# Editing a minibinder against a DUF192 domain protein

Target, a DUF192 domain-containing protein from an Acidobacteriota bacterium: MLRVGFALALLVACSGPSPAEQAAGSSGAVVFPDDTRVRVEIADTAATRERGLMFRESMAENEGMIFVFDASGFYPFWMKDTLIPLDMLWVDAGGRVVSIANSVPPCRADPCPTYSPEADALYVVEVVSGFAKTHGVEVGDALTLVGLP

Starting binder, 92 residues: MLNVKFSAEEIETFRELVAKVDNGEEVKFDPKERALIIKLAKDAEKYAAHHPPIDFDKMSNEELEKFFKVNSEFLKKVMKRYIEKFEKEQAQ

Co-folded model of the target and the binder:
């Protein structure tokens, strides 16, 4: 009497991307002068730049966001509804850091302050608070921007 | 960027406000200054990331004055750029 109930259900896990991968649009990387590589989400539309990192409750040290503008210009950043502290790096078209806001605190209630660069930029890189100090990032440093559109 | 037109009188008010910020003076707005600062703040909002829409027209004077105080260094930079643009245009 052969009752072979073998459940060799090798559950082939769906090979599809995880929900985080499906929700992430374009991504790229920023390589710092100390060879540290940060994976960045790309904010290159009006809507994605407006959203930014709002409502994020955490971010890994090797993660960040790069804001890509259509032209070099004066691009201040508001911290409204940004729940994690950040470092902000303004970067020119040549990949050079032109301004840094270190350890910008979160802001949950109006009025929220605006952080302004000292010079025009084409990109802004947001990373975890303290990153610039830990990695010795200074105004004038050249960053390598990878995978930008 | 910085495409709003301001009158010569509005530019002179910007010079006065810049001086007050530099001197650490408190700023109170009369109705004309309120209207000007709302016009400036709406323009400045267009450049900022991480911003929900702000209805500046619904702010009380006290709320607007607090907003100006918190953002005074930023708004000073915007006012200075408009002053410089106006002076360049007058020289042509």
């Amino acid at each position: 009497m052969l009752r072979v109930g073998f459940a060799l259900a090798l559950l082939v896990a769906c090979s599809g991307p995880s929900p985080a991968e499906q929700a992430a649009g374009s991504s790229g990387a920023v390589v710092f002068p100390d060879d540290t590589r940060v994976r960045v989400e790309i904010a290159d539309t009006a809507a994605t730049r407006e959203r930014g990192l709002m409502f994020r409750e955490s971010m890994a040290e090797n993660e960040g966001m790069i804001f890509v503008f259509d032209a070099s210009g004066f691009y201040p950043f508001w911290m409204k509804d940004t729940l994690i502290p950040l470092d902000m790096l303004w970067v020119d078209a040549g990949g050079r850091v032109v301004s840094i806001a270190n350890s910008v605190p979160p802001c949950r209630a109006d009025p929220c302050p605006t952080y302004s660069p000292e010079a025009d930029a084409l990109y802004v890189v947001e990373v975890v608070s303290g990153f610039a100090k830990t990695h010795g990032v200074e105004v004038g440093d050249a960053l390598t921007l990878v995978g930008l559109p | 960027m910085l495409n709003v037109k301001f009158s010569a009188e509005e530019i002179e008010t910007f010079r006065e406000l810049v001086a007050k910020v530099d001197n650490g003076e408190e700023v109170k707005f009369d109705p004309k200054e309120r209207a000007l600062i709302i016009k400036l703040a709406k323009d400045a909002e267009k450049y900022a990331a991480h911003h929900p829409p702000i209805d500046f027209d619904k702010m009380s004077n006290e709320e607007l004055e607090k907003f100006f105080k918190v953002n005074s260094e930023f708004l000073k930079k915007v006012m200075k750029r408009y002053i410089e643009k106006f002076e360049k245009e007058q020289a042509q």

The site included the target's aromatic stretch F74–W78, residues R49–M54, and loop residues between D110 and D120. The binder met it mainly with a long loop and helix 3. Nothing was assayed: all structures and effects on binding were model predictions. Edits always refer to the binder.

## 1. Y47G and H50Q

Binder loop residue Y47 rested on target P76, while H50 lay against target G52, F67 and F77 and hydrogen-bonded to E50, L53, W78, T82 and E126. The predicted effect of the pair was stronger binding, and this variant became the current lead.

G47 only grazed the target. Q50 lost target F67, W78 and T82 but added a backbone hydrogen bond with R49. Glutamine may suit this polar spot, or glycine may have relaxed the loop; neither edit was tried alone.

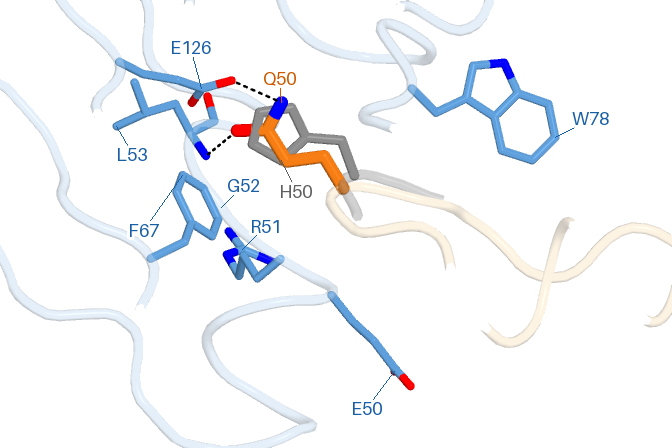
H50Q among target E50, L53, W78 and E126, with the old side chain gray, the new one orange and target residues blue. Each close-up shows one of several predicted models, with close polar atoms joined by dashes; the text follows the consensus of the predictions, so the two can differ.

## 2. A49Y and F67Y

Binder A49 nestled against target F67, F69 and F77, its backbone hydrogen-bonded to P76 and W78. Binder F67, in helix 3, leaned on target W78. The model's guess was that the edits weakened binding.

No reliable pose emerged. Tyrosine may have overfilled alanine's niche, though the added hydroxyl at 67 could also have contributed.

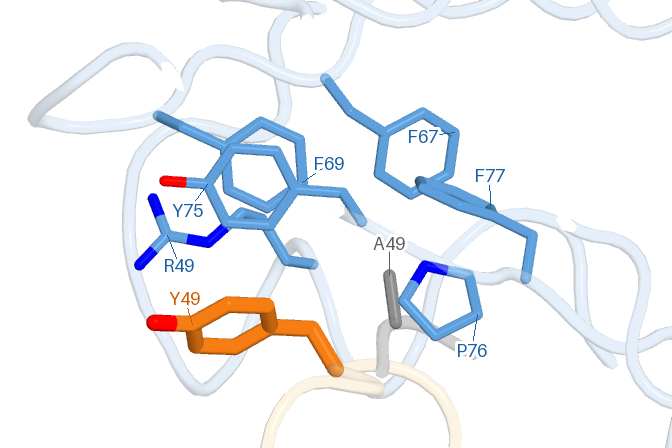
A49Y beside target F67, F69 and F77.

## 3. I54N and N71L

Binder I54 packed against target W78, and N71 in helix 3 hydrogen-bonded to target C112 and T114. The predicted outcome was a large loss of binding.

The binder could not be placed with confidence. Leucine's side chain cannot make hydrogen bonds, and asparagine is a poor substitute for a greasy contact, so either edit could have been responsible.

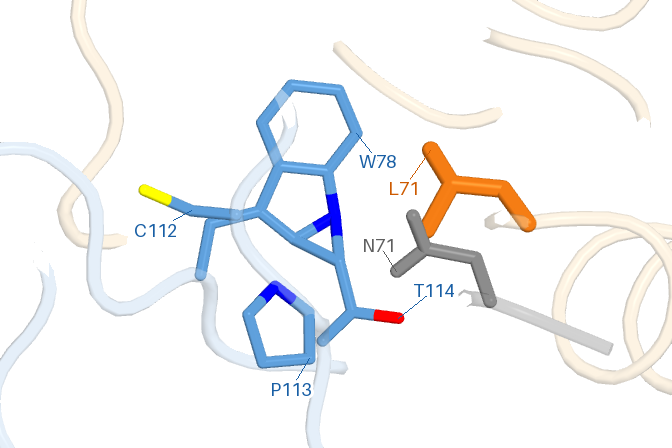
N71L near target C112, P113 and T114.

## 4. A49N and Q50L

Binder A49 sat in its aromatic niche, and Q50 hydrogen-bonded to target E126 and the backbone of R49, E50 and L53. For the target interaction, the pair was predicted to be strongly unfavorable.

The pose was uncertain. Plausibly, a polar group fitted poorly among phenylalanines, leucine left polar partners unsatisfied, or both.

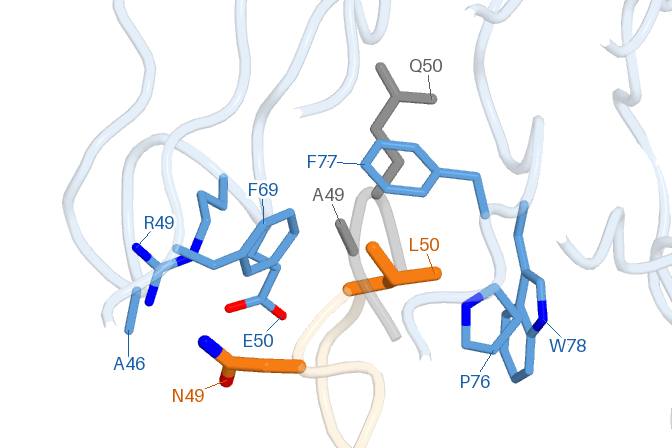
Q50L and A49N near target R49, E50 and F77.

## 5. H51N and I54L

Binder H51 touched target E50 and W78, and I54 also lay on W78. The computed effect on binding was about neutral, and the current lead stayed.

Both new residues still met target W78, although N51 lost E50. Keeping that tryptophan covered with similarly sized side chains may have been enough.

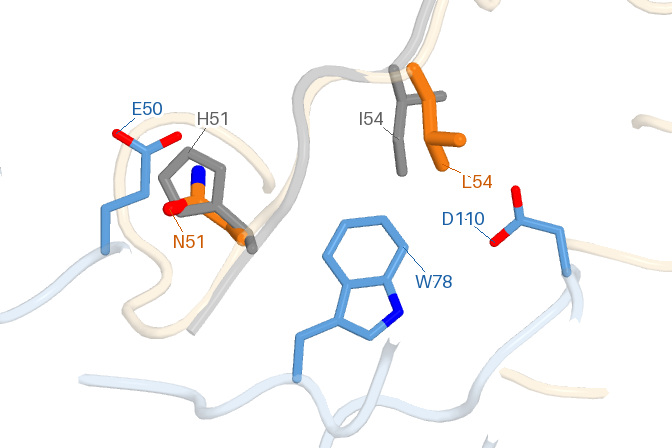
H51N and I54L around target E50 and W78.

## 6. M1Y and A49D

Binder M1 touched target F74, while A49 faced the target's phenylalanine cluster. Predicted binding under these edits was severely impaired.

No dependable pose was found. A charge among aromatic rings was the likelier culprit, but this variant could not separate the edits.

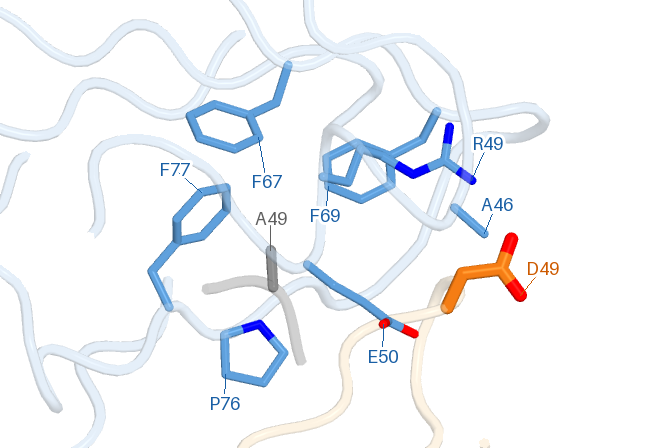
A49D near target F67, F69 and F77, with the variant laid onto the earlier design's pose.

## 7. A49H and K77E

Besides the niche residue A49, this variant changed binder K77 in helix 3, which touched target F74, hydrogen-bonded to S116 and P117, and formed a salt bridge with E118. The predicted effect was weaker binding.

Placement was unreliable. Histidine may have crowded the niche, and glutamate would be expected to repel target E118.

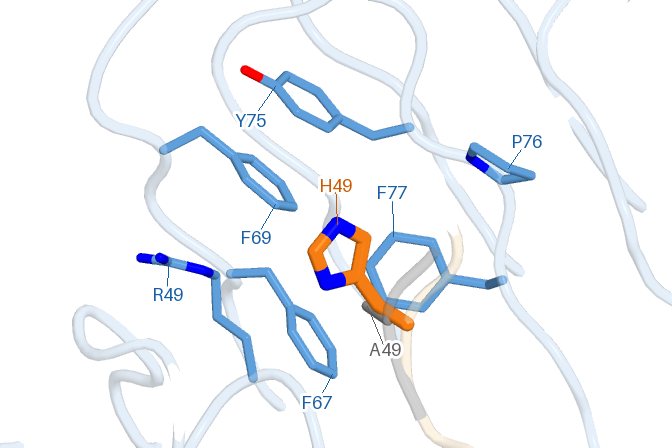
A49H beside target F67, F69 and F77.

## 8. K66F

Binder K66, in helix 3, only brushed target P111. The model suggested that the edit weakened binding.

It produced no trustworthy pose, which so light an original contact did not explain.

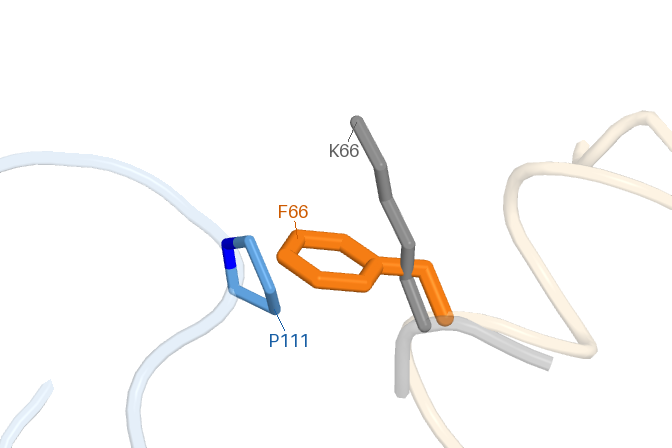
K66F next to target P111.

## 9. A49D

This time only binder A49 changed, in its niche between target F67, F69 and F77. The computed outcome was a large loss of binding.

The pose was again unresolved. Burying a carboxylate there was probably costly, and this edit alone was sufficient for a loss like that of variant 6.

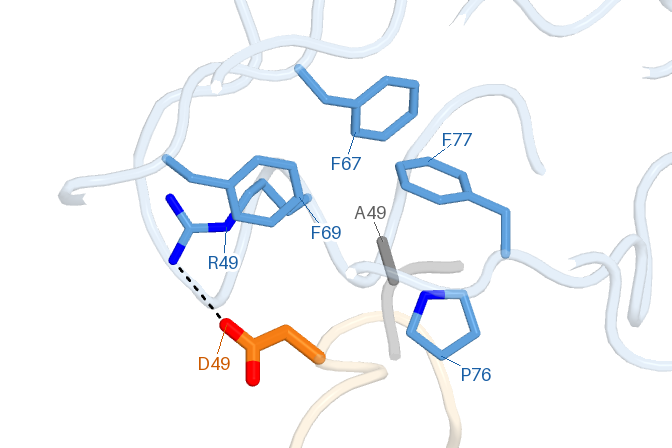
A49D among target F67, F69 and F77.

## 10. M1W

The binder's N-terminal methionine lay against target F74. Tryptophan there had essentially no predicted effect on binding, and it was not kept.

W1 packed on target F74 and P76 and hydrogen-bonded to the F74 backbone. Extra contacts at a potentially mobile chain end may be worth little.

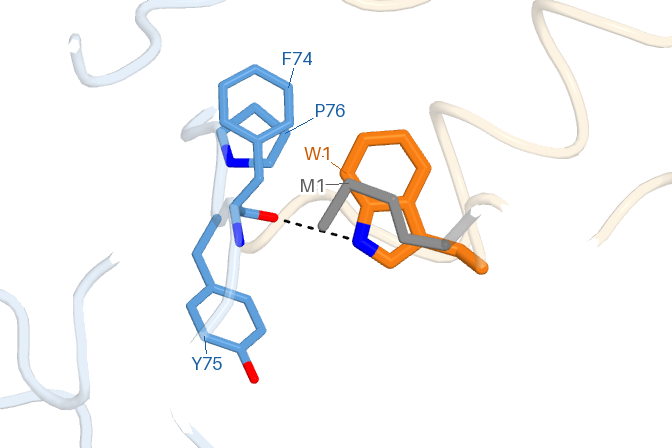
M1W beside target F74, Y75 and P76.

## 11. H51R

Binder H51 lay against target W78 and E50, sharing a backbone hydrogen bond with the latter. The modelled effect of arginine on binding was strongly detrimental.

No convincing pose remained. Since asparagine was tolerated in variant 5, arginine's length or charge was the probable problem, despite the nearby acid.

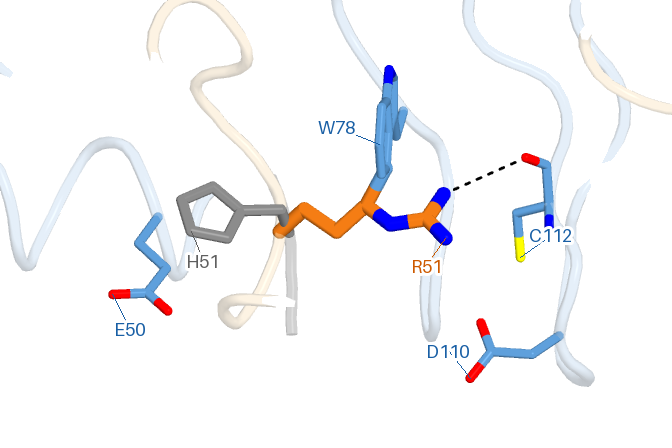
H51R near target E50, W78 and D110.

## 12. A49G and Q50Y

Binder A49 supplied a methyl group to the aromatic niche, and Q50 bonded to target E126 and nearby backbone. Binding under the pair was predicted to be impaired.

The model settled on no clear pose. Glycine may have emptied the niche and loosened the loop, while tyrosine may have been too bulky.

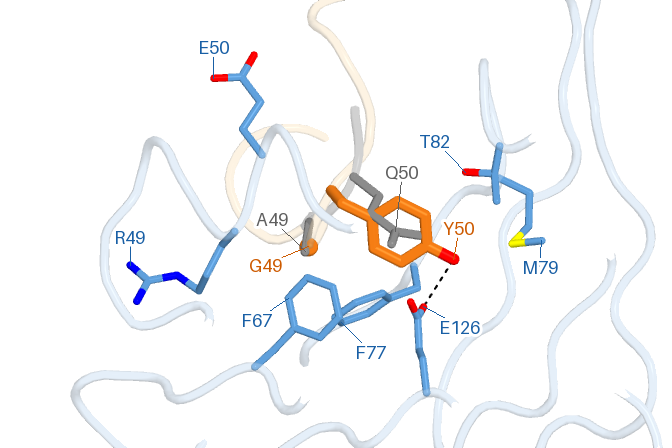
Q50Y and A49G near target E50, F67, F77 and E126.

## 13. F67I

Binder F67 rested its ring against target W78. The predicted effect of isoleucine was much weaker binding.

The complex lacked a reliable pose. Hydrophobicity alone was apparently insufficient: a branched side chain may not reproduce phenylalanine's reach and flat face.

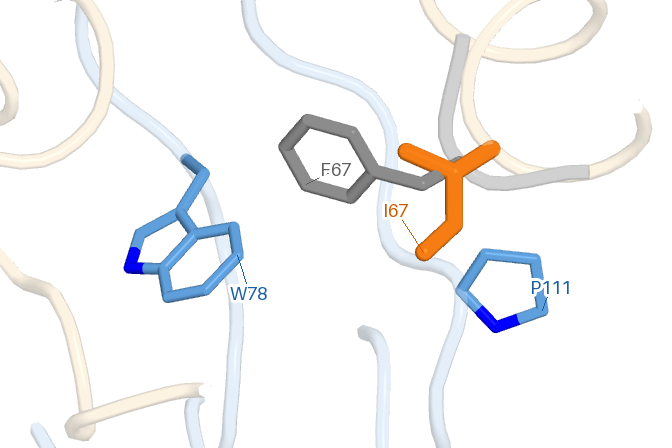
F67I beside target W78 and P111.

## 14. K66I

Binder K66 made only a glancing contact with target P111. The model's guess was that isoleucine weakened binding.

I66 did pack on target P111, but binder N71 lost contact with P113. With phenylalanine also unfavorable, this position seemed to prefer lysine to a hydrophobe, for reasons the contacts left unclear.

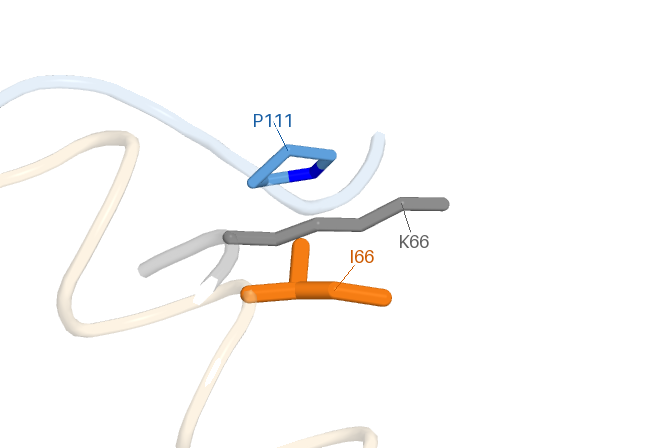
K66I next to target P111.

## 15. Q50Y and Q90E

Binder Q50 sat in its hydrogen-bond network, whereas Q90, at the end of helix 3, had no consistent target contact. The predicted outcome was a large loss of binding.

No pose was well supported. Tyrosine disrupting that network seemed the likelier cause, although it was never tried alone.

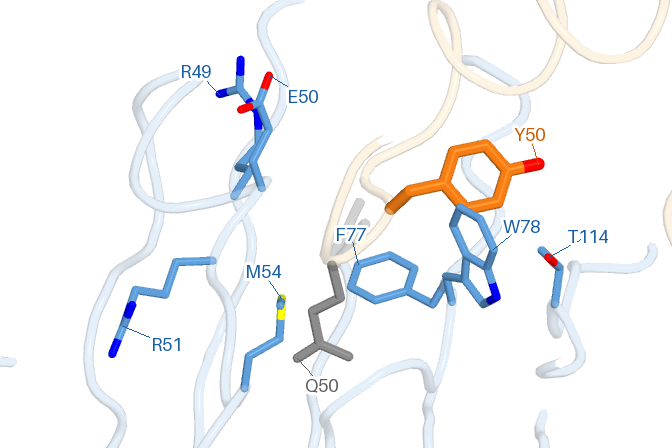
Q50Y near target R49, E50 and F77, with the variant laid onto the earlier design's pose.

## 16. E45Y

Binder E45, in helix 2, only skimmed target W78. Tyrosine was predicted to be strongly favorable for binding, and this variant became the current lead.

Y45 packed against target P76, W78 and T114. The binder loop also adjusted, with Q50 regaining a hydrogen bond to the target's W78 backbone but losing F77. An aromatic ring probably covered this largely nonpolar patch better than a carboxylate could.

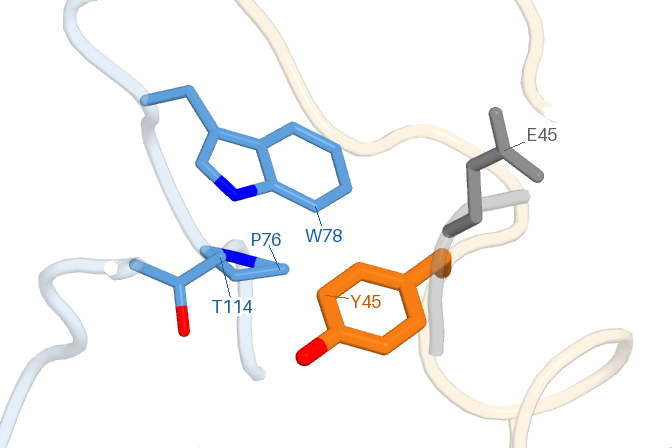
E45Y against target P76, W78 and T114.

## 17. A48M

In the current lead, binder loop residue A48 touched target P76 and W78. The computed effect of methionine on binding was detrimental.

M48 additionally reached target F77, but two hydrogen bonds disappeared: binder A49 to target W78, and binder K77 to target P117. The added bulk probably nudged the loop out of its backbone pairing.

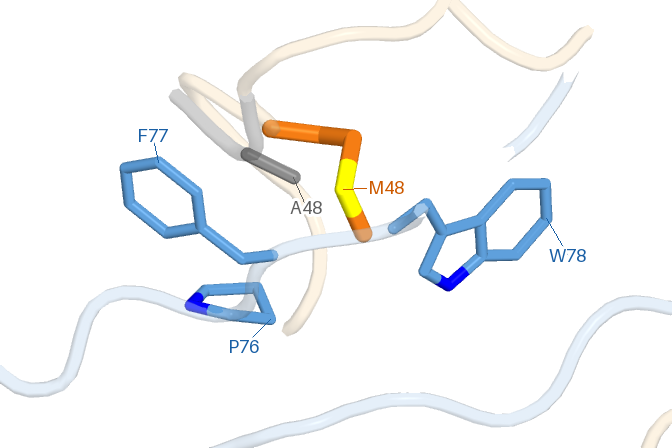
A48M beside target P76, F77 and W78.

## 18. A48M and P52S

Binder A48 lay on target P76 and W78, and P52 on target M54. Modelled binding under the two edits was impaired.

M48 again reached target F77, and S52 made only faint contacts. Binder A49 again lost its hydrogen bond to target W78, and binder Y45 left target P76. Serine evidently did not offset the methionine.

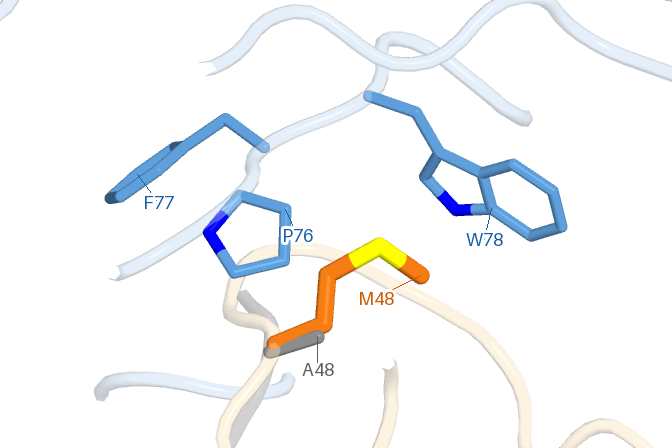
A48M near target P76, F77 and W78.

## The resulting design

The best design was variant 16, carrying E45Y, Y47G and H50Q. It had a confidently modelled interface and far better predicted binding than the start.

Final binder: MLNVKFSAEEIETFRELVAKVDNGEEVKFDPKERALIIKLAKDAYKGAAQHPPIDFDKMSNEELEKFFKVNSEFLKKVMKRYIEKFEKEQAQ

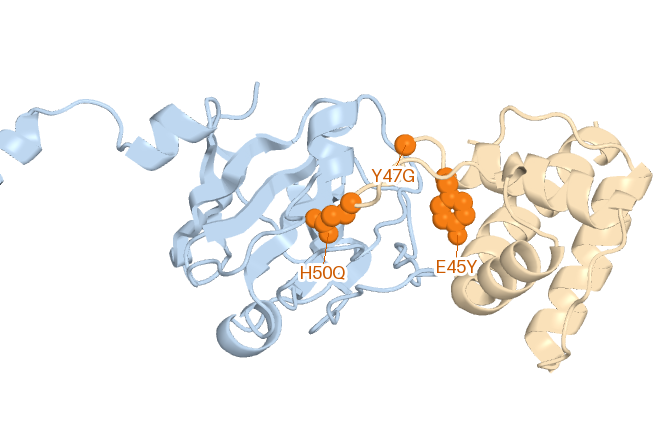
The whole final complex, with the target pale blue, the binder pale orange and side chains that differ from the start as orange spheres.

## What this target wants

The predictions favored a binder that surrounded target W78, with aromatic rings at binder positions 45 and 67, a compact residue at 51 and an aliphatic one at 54. They favored alanines at 48 and 49, where the loop paired its backbone with target P76 and W78, and a hydrogen-bonding residue such as glutamine at 50, alongside glycine at 47.

In helix 3, they supported keeping binder N71 for target C112 and T114, and binder K77 for target E118, though both were changed only in paired edits. Binder F74 and R81, the latter salt-bridged to target D120, contributed contacts but were never varied.

The predictions disfavored methionine at binder position 48, aspartate at 49, arginine at 51, hydrophobes at 66 and isoleucine at 67. Every other variant that replaced binder A49 or Q50 also fared worse. Added packing was not enough in itself, particularly when it displaced the loop's backbone hydrogen bonds.